Q: The site on DNA topoisomerase 1 from Thermoplasma acidophilum mixes charged groups, especially arginines, with aromatic and aliphatic side chains. How does an antibody Fv accommodate both kinds of surface?

Target: FRIIIAEKADAGRRIAYFLSGGQVKSHRAKGTSYLEFEYNGSKTYLIPLSGHIVEADFESGYSDWNKIDLSDLIDARIVKNIKNKVAYQTLQAFRGKVEEIVIATDYDREGELIGVEALDIIKEGKEEIRRAKFSAL

Starting Fv: VH: EVQLVQSGAEVKKPGATVKISCKVSGYTFTEYYIHWVQQAPGKGLEWMGRVDPYSGETRYNQKFKDKATITADKSTDTAYMELSSLRSEDTAVYFCAREPWLRGYFDSWGQGTLVTVSS VL: DIQMTQSPSSVSASVGDRVTITCKASEDIFQYVAWYQQKPGKAPKLLIYAASSLQSGVPSRFSGSGSGTDFTLTISSLQPEDFATYYCQQSNDYTFGGGTKVEIK

Backbone model:
């Protein structure tokens, strides 16, 4: 089945309605949120994102700049913190289960980065990946 | 059974504030948007705004953005709409309604709350 | 915002008549239209969503059609309980049409 990554909830709804002709199921439970519909004979799921899913940070114990020796920062590991738990959990629930991933975030730097964040969470490397623009919404 | 139960009718003077409640039951509150709709006497329906009870995020009809404040309280399964600086033209029935998340239609409605603004 | 122009504003019809109500959107909204019935003193009730999908529990005499800018609600055989005002609504901005009052002779 296909996954579509959209930016913002309202944009995601418009894409889902456009592709399905209005036959959309919404799922919002247990920390996940996505839309389900049929498109071109394939089961399709749409995951709307509201900004970044993760952000970079140092490991615990390196976040207080007033107390950290500069040499310790050289050795600090960079970790990614979950900023949007619902988006993360939803993408994780689909990881390794999809044939095609469509990135439909905005065509700007922020949208491309959000798309990459989503791919890092959901893909295992066997999926077909596409980039799409839905300007006629 | 899905229910949206609104607070009772209010009579207010010009310049006052009113807060209308919409308590839900029979479904998971955070899975649906809550909307507010105005119907002035003898008039049609006009969408005012919505809240996502999961996140607290709101969206307003531009006409009402300086009039209405919409909130949700997850701990009591209750949405609220506060109307400020009331005028006689705010006299109306106010409905709450739920939208299955991102589906774009309202499948259940509250019974309505009449707010009368008079001097 | 997308405007919804609903017509007629009222219609007087007999039991058994076919009644057609129209809404026109100010821009292409594909099929993002819902229809509601409202009886006096009551909250609106959903009849149709996504232009043509019948809500559960709604009689099959109600049907919807349209895509793009022009949408219709049809009552194939008017019943006495269908006396009400009907509203269309577009799903993008939630804008309602002006309403159509159906009066039964």
């Amino acid at each position: 089945f296909r996954i579509i990554i959209a930016e913002k909830a309202d944009a995601g709804r418009r894409i889902a309605y456009f592709l399905s002709g209005g036959q959309v199921k919404s799922h919002r439970a247990k920390g996940t949120s996505y839309l389900e519909f049929e498109y071109n004979g394939s089961k399709t799921y749409l995951i709307p994102l509201s900004g970044h899913i993760v952000e970079a940070d140092f490991e615990s114990g390196y976040s207080d700049w007033n107390k950290i020796d500069l040499s310790d920062l050289i050795d600090a590991r960079i970790v990614k913190n979950i900023k949007n738990k619902v988006a993360y959990q939803t993408l994780q629930a689909f990881r390794g289960k999809v044939e095609e991933i469509v990135i439909a975030t905005d065509y700007d730097r922020e949208g491309e980065l959000i798309g990459v964040e989503a791919l890092d969470i959901i893909k295992e490397g066997k999926e077909e990946i596409r980039r799409a623009k839905f300007s006629a919404l | 059974e899905v229910q949206l139960v609104q607070s009772g009718a209010e009579v207010k003077k010009p310049g006052a504030t009113v807060k209308i409640s919409c308590k839900v039951s029979g479904y998971t509150f955070t899975e649906y948007y809550i909307h507010w709709v105005q119907q002035a006497p003898g008039k049609g329906l006009e969408w005012m705004g919505r809240v996502d009870p999961y996140s607290g995020e709101t969206r307003y009809n531009q006409k009402f953005k300086d009039k209405a404040t919409i909130t949700a309280d997850k701990s009591t399964d209750t949405a609220y709409m506060e109307l400020s600086s009331l005028r006689s033209e705010d006299t109306a029935v106010y409905f709450c309604a739920r939208e299955p998340w991102l589906r774009g239609y309202f499948d259940s409605w509250g019974q309505g709350t009449l707010v009368t603004v008079s001097s | 915002d997308i405007q919804m122009t609903q017509s007629p504003s009222s219609v007087s019809a007999s039991v058994g008549d076919r009644v057609t109500i129209t809404c026109k959107a100010s821009e292409d909204i594909f099929q993002y239209v819902a229809w509601y019935q409202q009886k006096p003193g009551k909250a609106p009730k959903l009849l149709i969503y996504a232009a043509s999908s019948l809500q559960s529990g709604v009689p099959s005499r109600f049907s919807g059609s349209g895509s793009g800018t022009d949408f219709t609600l049809t009552i194939s055989s008017l019943q006495p309980e269908d006396f009400a005002t009907y509203y269309c609504q577009q799903s993008n901005d939630y804008t309602f049409g002006g309403g159509t009052k159906v009066e039964i002779k």

A: Comparing variants with the incumbent, the best design so far, offers clues. All structures and binding effects here are computed, not measured. Numbering runs sequentially along each chain, without an antibody scheme.

Q: What does heavy-chain E31K do?

A: Predicted affinity decreases sharply. Heavy-chain Glu31, in CDR-H1, rests against target Arg28, whereas the lysine variant has no reliably placed complex. Repulsion between two positive side chains is a plausible cause.

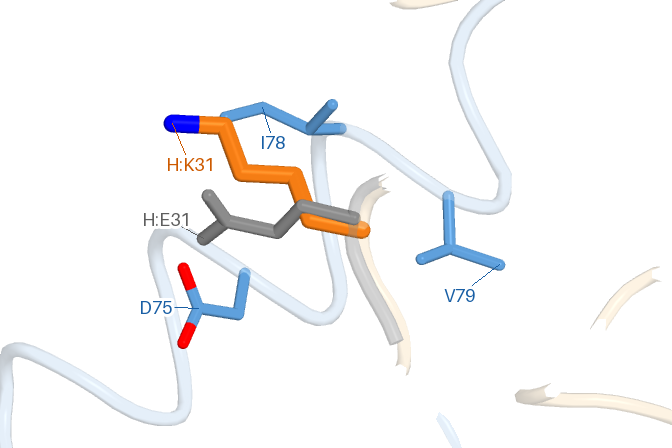
Heavy-chain E31K is overlaid in the variant's pose, with the old side chain gray, the new one orange and target Asp75, Ile78 and Val79 blue. Dashes in these pictures mark polar contacts in a single prediction; the text follows the consensus of the predictions, so the two can differ.

Q: And heavy-chain E31D?

A: It is predicted to strengthen binding and becomes the incumbent. Aspartate keeps the negative charge and the contact with target Arg28 on a shorter side chain. Heavy-chain Trp101 gains packing on target His27, heavy-chain Arg103 trades hydrogen bonds to target Tyr17 and Val24 for one to Ser26, and heavy-chain Tyr54 leaves Arg28. No single shift clearly explains the gain.

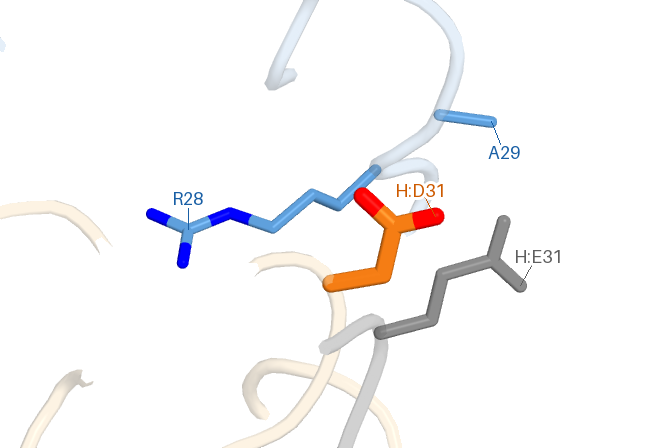
Heavy-chain E31D is shown with target Arg28 and Ala29.

Q: What about heavy-chain D52E, in CDR-H2?

A: A large decrease in predicted affinity follows. Heavy-chain Asp52 forms a salt bridge with target Arg28, but with glutamate the docking is uncertain. Since the charge is unchanged, the extra methylene probably spoils the fit.

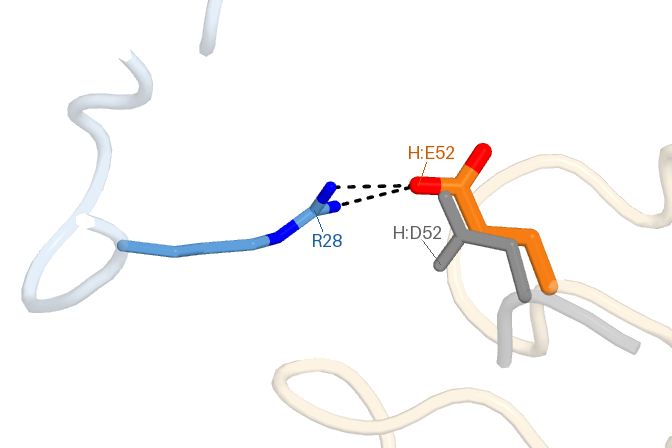
Heavy-chain D52E appears with target Arg28.

Q: How does light-chain Y32I fare?

A: It is predicted to weaken binding greatly. This CDR-L1 tyrosine lies against target Tyr17 and hydrogen-bonds to the backbone of target Gly22. Isoleucine has neither ring nor hydroxyl, which may be why no dependable arrangement emerges.

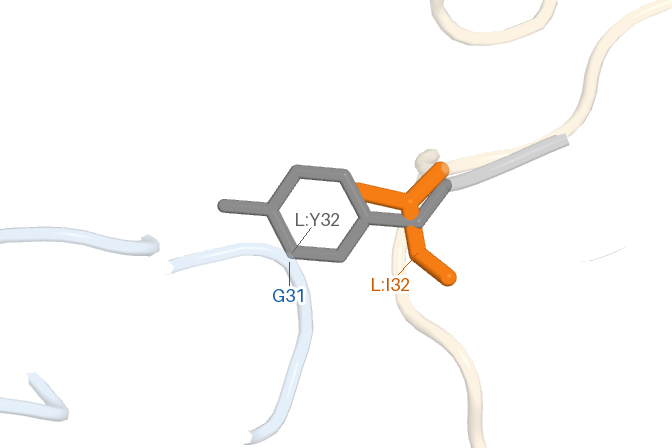
Light-chain Y32I is overlaid in the variant's pose with target Gly31.

Q: Suppose light-chain Q31V and N92W come together?

A: Predicted affinity falls steeply. Light-chain Gln31, in CDR-L1, has no lasting target contact, while Asn92, in CDR-L3, hydrogen-bonds through its backbone to target Arg13. The variant cannot be placed with confidence. Tryptophan may be too bulky, but either mutation could be responsible.

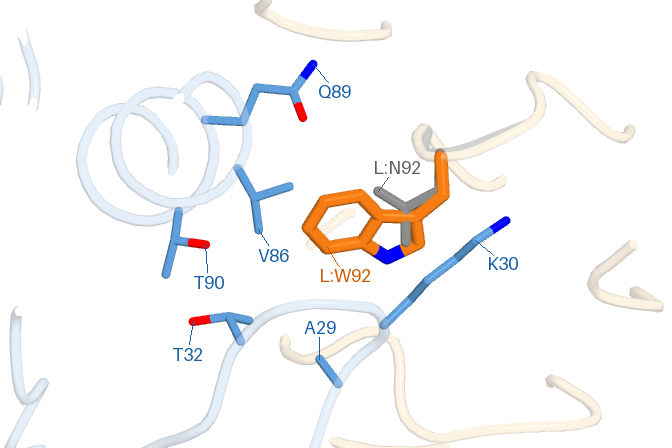
Light-chain N92W is overlaid in the variant's pose with target Ala29, Lys30, Thr32 and Val86.

Q: What happens with heavy-chain D31N?

A: Binding is predicted to weaken severely. The aspartate's contact with target Arg28 gives way to an unsettled complex. Asparagine is similar in size but neutral, so this result and the lysine one suggest that negative charge matters here.

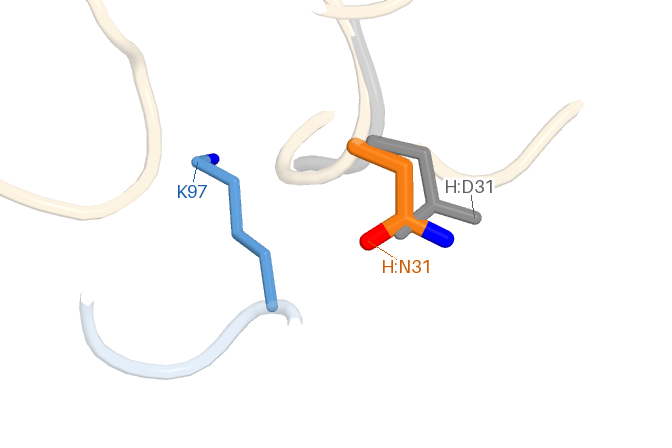
Heavy-chain D31N is overlaid in the variant's pose with target Lys97.

Q: And heavy-chain Y54L with light-chain Q31G?

A: Predicted affinity increases, and both mutations join the incumbent. In CDR-H2, Tyr54 touches target Val86 and hydrogen-bonds to its backbone. Leucine gives up that bond but packs against both Val86 and Arg28. Light-chain residue 31 still makes no consistent contact, yet its neighbours Phe30 and Tyr32 gain packing on target Phe18 and Gly22, respectively, and heavy-chain Glu99 gains a salt bridge to target Arg13. Leucine may fit better, or glycine may let its loop adjust, but their effects cannot be separated.

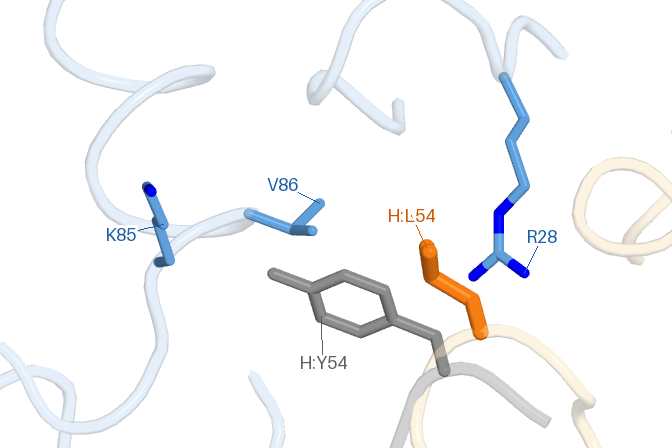
Heavy-chain Y54L is shown with target Arg28, Lys85 and Val86.

Q: What does light-chain N92Y do?

A: Predicted affinity is essentially unchanged, so the incumbent stays. The asparagine now rests on target Arg14, and tyrosine reaches Tyr17 as well. Light-chain Tyr32 shifts from target Gly22 to Arg13, while heavy-chain Leu54 loses target Val86. These gains and losses may cancel.

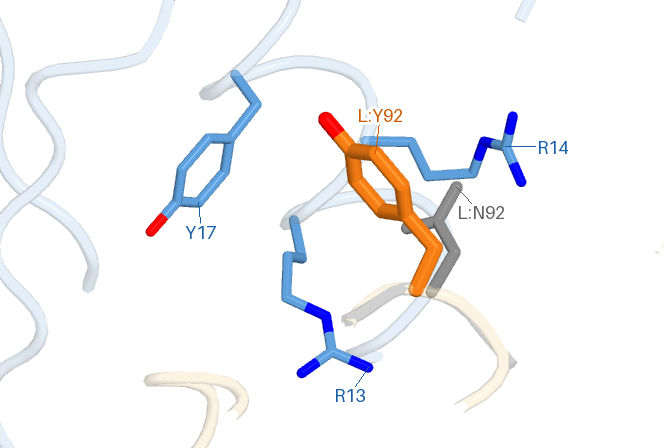
Light-chain N92Y appears with target Arg13, Arg14 and Tyr17.

Q: How about heavy-chain L54E?

A: This mutation is predicted to weaken binding. Glutamate keeps the contact with target Val86 but trades Arg28 for Ile82, forming no salt bridge. Light-chain Phe30 also loses target Tyr17 and Phe18. Despite the nearby arginine, this spot seems to suit nonpolar packing better than another acid.

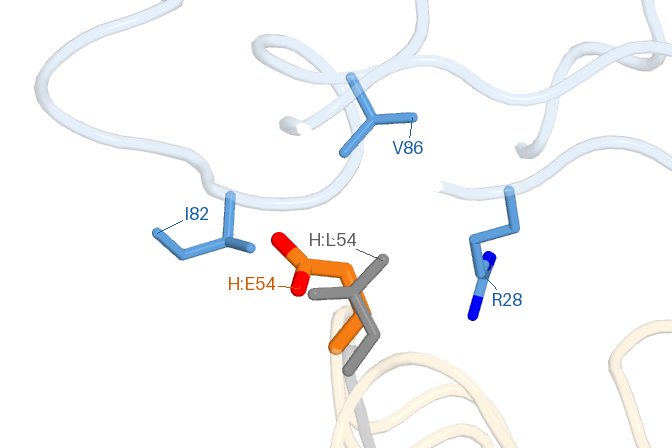
Heavy-chain L54E is shown with target Arg28, Ile82 and Val86.

Q: And light-chain N92D?

A: Computed affinity decreases drastically. Asparagine lies against target Arg14, so an acid might seem a natural partner, yet the variant finds no well-defined binding position. The contacts do not explain why.

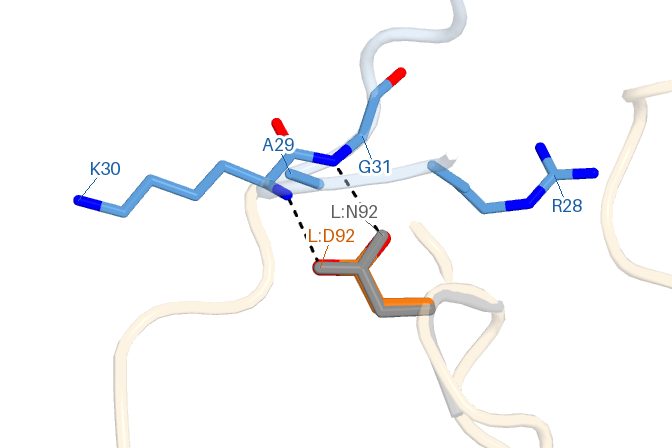
Light-chain N92D is overlaid in the variant's pose with target Arg28, Ala29, Lys30 and Gly31.

Q: What about light-chain N92F?

A: Predicted affinity increases, making this variant the incumbent. Phenylalanine keeps the contact with target Arg14 and adds Tyr17, while light-chain Tyr32 exchanges hydrogen bonds to target Gly22 and Val24 for one to Arg13. Tyrosine at 92 has the same partners without the benefit, so its hydroxyl may carry a cost. With phenylalanine, heavy-chain Leu54 also retains target Val86.

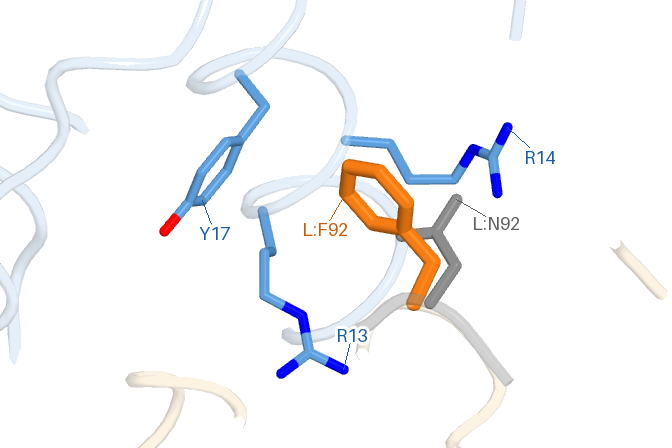
Light-chain N92F appears with target Arg13, Arg14 and Tyr17.

Q: What follows from heavy-chain L102S plus light-chain Y94S?

A: The pair is predicted to weaken binding greatly. In CDR-H3, Leu102 sits against target Ala9, Arg13 and Leu35, whereas serine only grazes the surface. In CDR-L3, Tyr94 hydrogen-bonds to Arg13, and its replacement has no stable partner. Both serines probably lack the reach, though their shares of the loss are unknown.

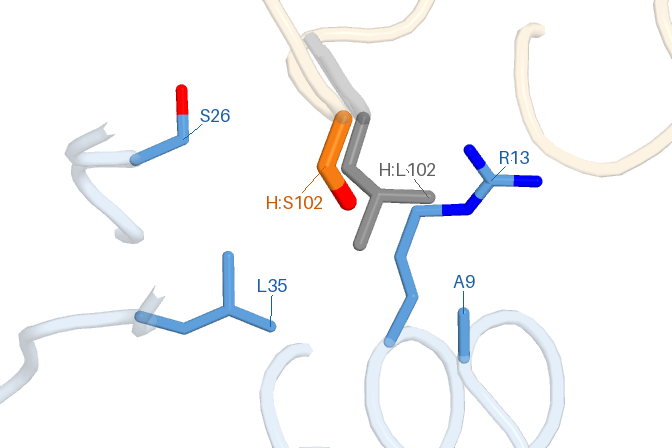
Heavy-chain L102S is shown with target Ala9, Arg13, Ser26 and Leu35.

Q: And heavy-chain D52Y?

A: Modelled affinity drops sharply. Tyrosine cannot reproduce the salt bridge to target Arg28, and the binding geometry becomes unreliable. Taken with the glutamate variant, this suggests that both charge and short length matter.

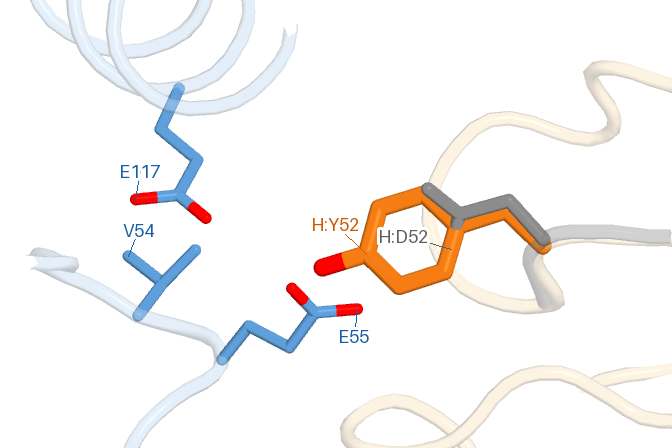
Heavy-chain D52Y is overlaid in the variant's pose with target Val54, Glu55 and Glu117.

Q: How does heavy-chain R103N with light-chain Y32W compare?

A: Predicted affinity decreases. In CDR-H3, Arg103 hydrogen-bonds to the backbone of target Ser26, while asparagine merely brushes Ser26 and Arg13. Light-chain Trp32 keeps target Tyr17 but bonds to the Gly22 backbone instead of Arg13. Heavy-chain Glu99 also loses its salt bridge to Arg13. New contacts elsewhere, including those to target Lys30 and Gly31, apparently do not compensate, and neither mutation can be singled out.

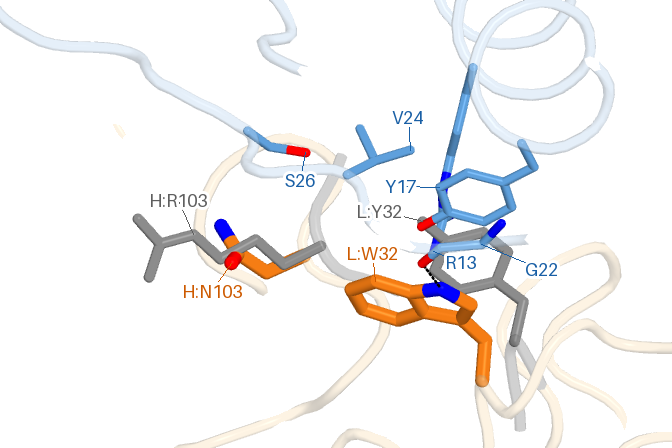
Light-chain Y32W and heavy-chain R103N appear with target Arg13, Tyr17, Gly22, Val24 and Ser26.

Q: Which variant ranks highest overall?

A: The one carrying heavy-chain E31D and Y54L with light-chain Q31G and N92F. Its predicted binding is far stronger than that of the starting Fv, with moderate confidence in the modelled interface.

Final Fv: VH: EVQLVQSGAEVKKPGATVKISCKVSGYTFTDYYIHWVQQAPGKGLEWMGRVDPLSGETRYNQKFKDKATITADKSTDTAYMELSSLRSEDTAVYFCAREPWLRGYFDSWGQGTLVTVSS VL: DIQMTQSPSSVSASVGDRVTITCKASEDIFGYVAWYQQKPGKAPKLLIYAASSLQSGVPSRFSGSGSGTDFTLTISSLQPEDFATYYCQQSFDYTFGGGTKVEIK

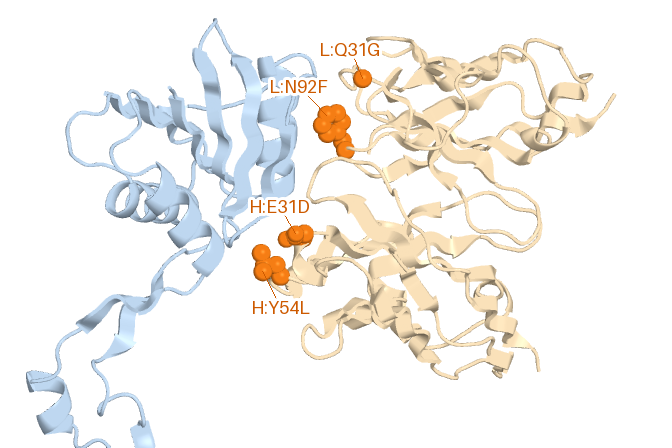
The whole final complex shows the target in pale blue, the binder in pale orange and the side chains that differ from the start as orange spheres.

Q: So what does this target want from a binder?

A: Around target Arg28, the predictions favor short acids at heavy-chain 31 and 52, although only Asp52 contacts it in the final model, and leucine over glutamate at heavy-chain 54. Against target Arg14 and Tyr17, they favor phenylalanine at light-chain 92. Target Arg13 is held by heavy-chain Glu99 and Leu102 and by light-chain Tyr32 and Tyr94, while heavy-chain Arg103 bonds to the backbone of target Ser26.

Heavy-chain Trp101 and light-chain Phe30 supply broad aromatic packing. Heavy-chain Arg50 and Arg59 pair with target Asp10, and light-chain Glu27 with target Arg14, though no variant probes these binder positions.

The predictions argue against lysine or asparagine at heavy-chain 31, larger residues at heavy-chain 52, isoleucine at light-chain 32, and shrinking heavy-chain 102 and light-chain 94 together. They also discourage adding an acid merely because an arginine is near: at heavy-chain 54 and light-chain 92, they favor a nonpolar side chain lying against it.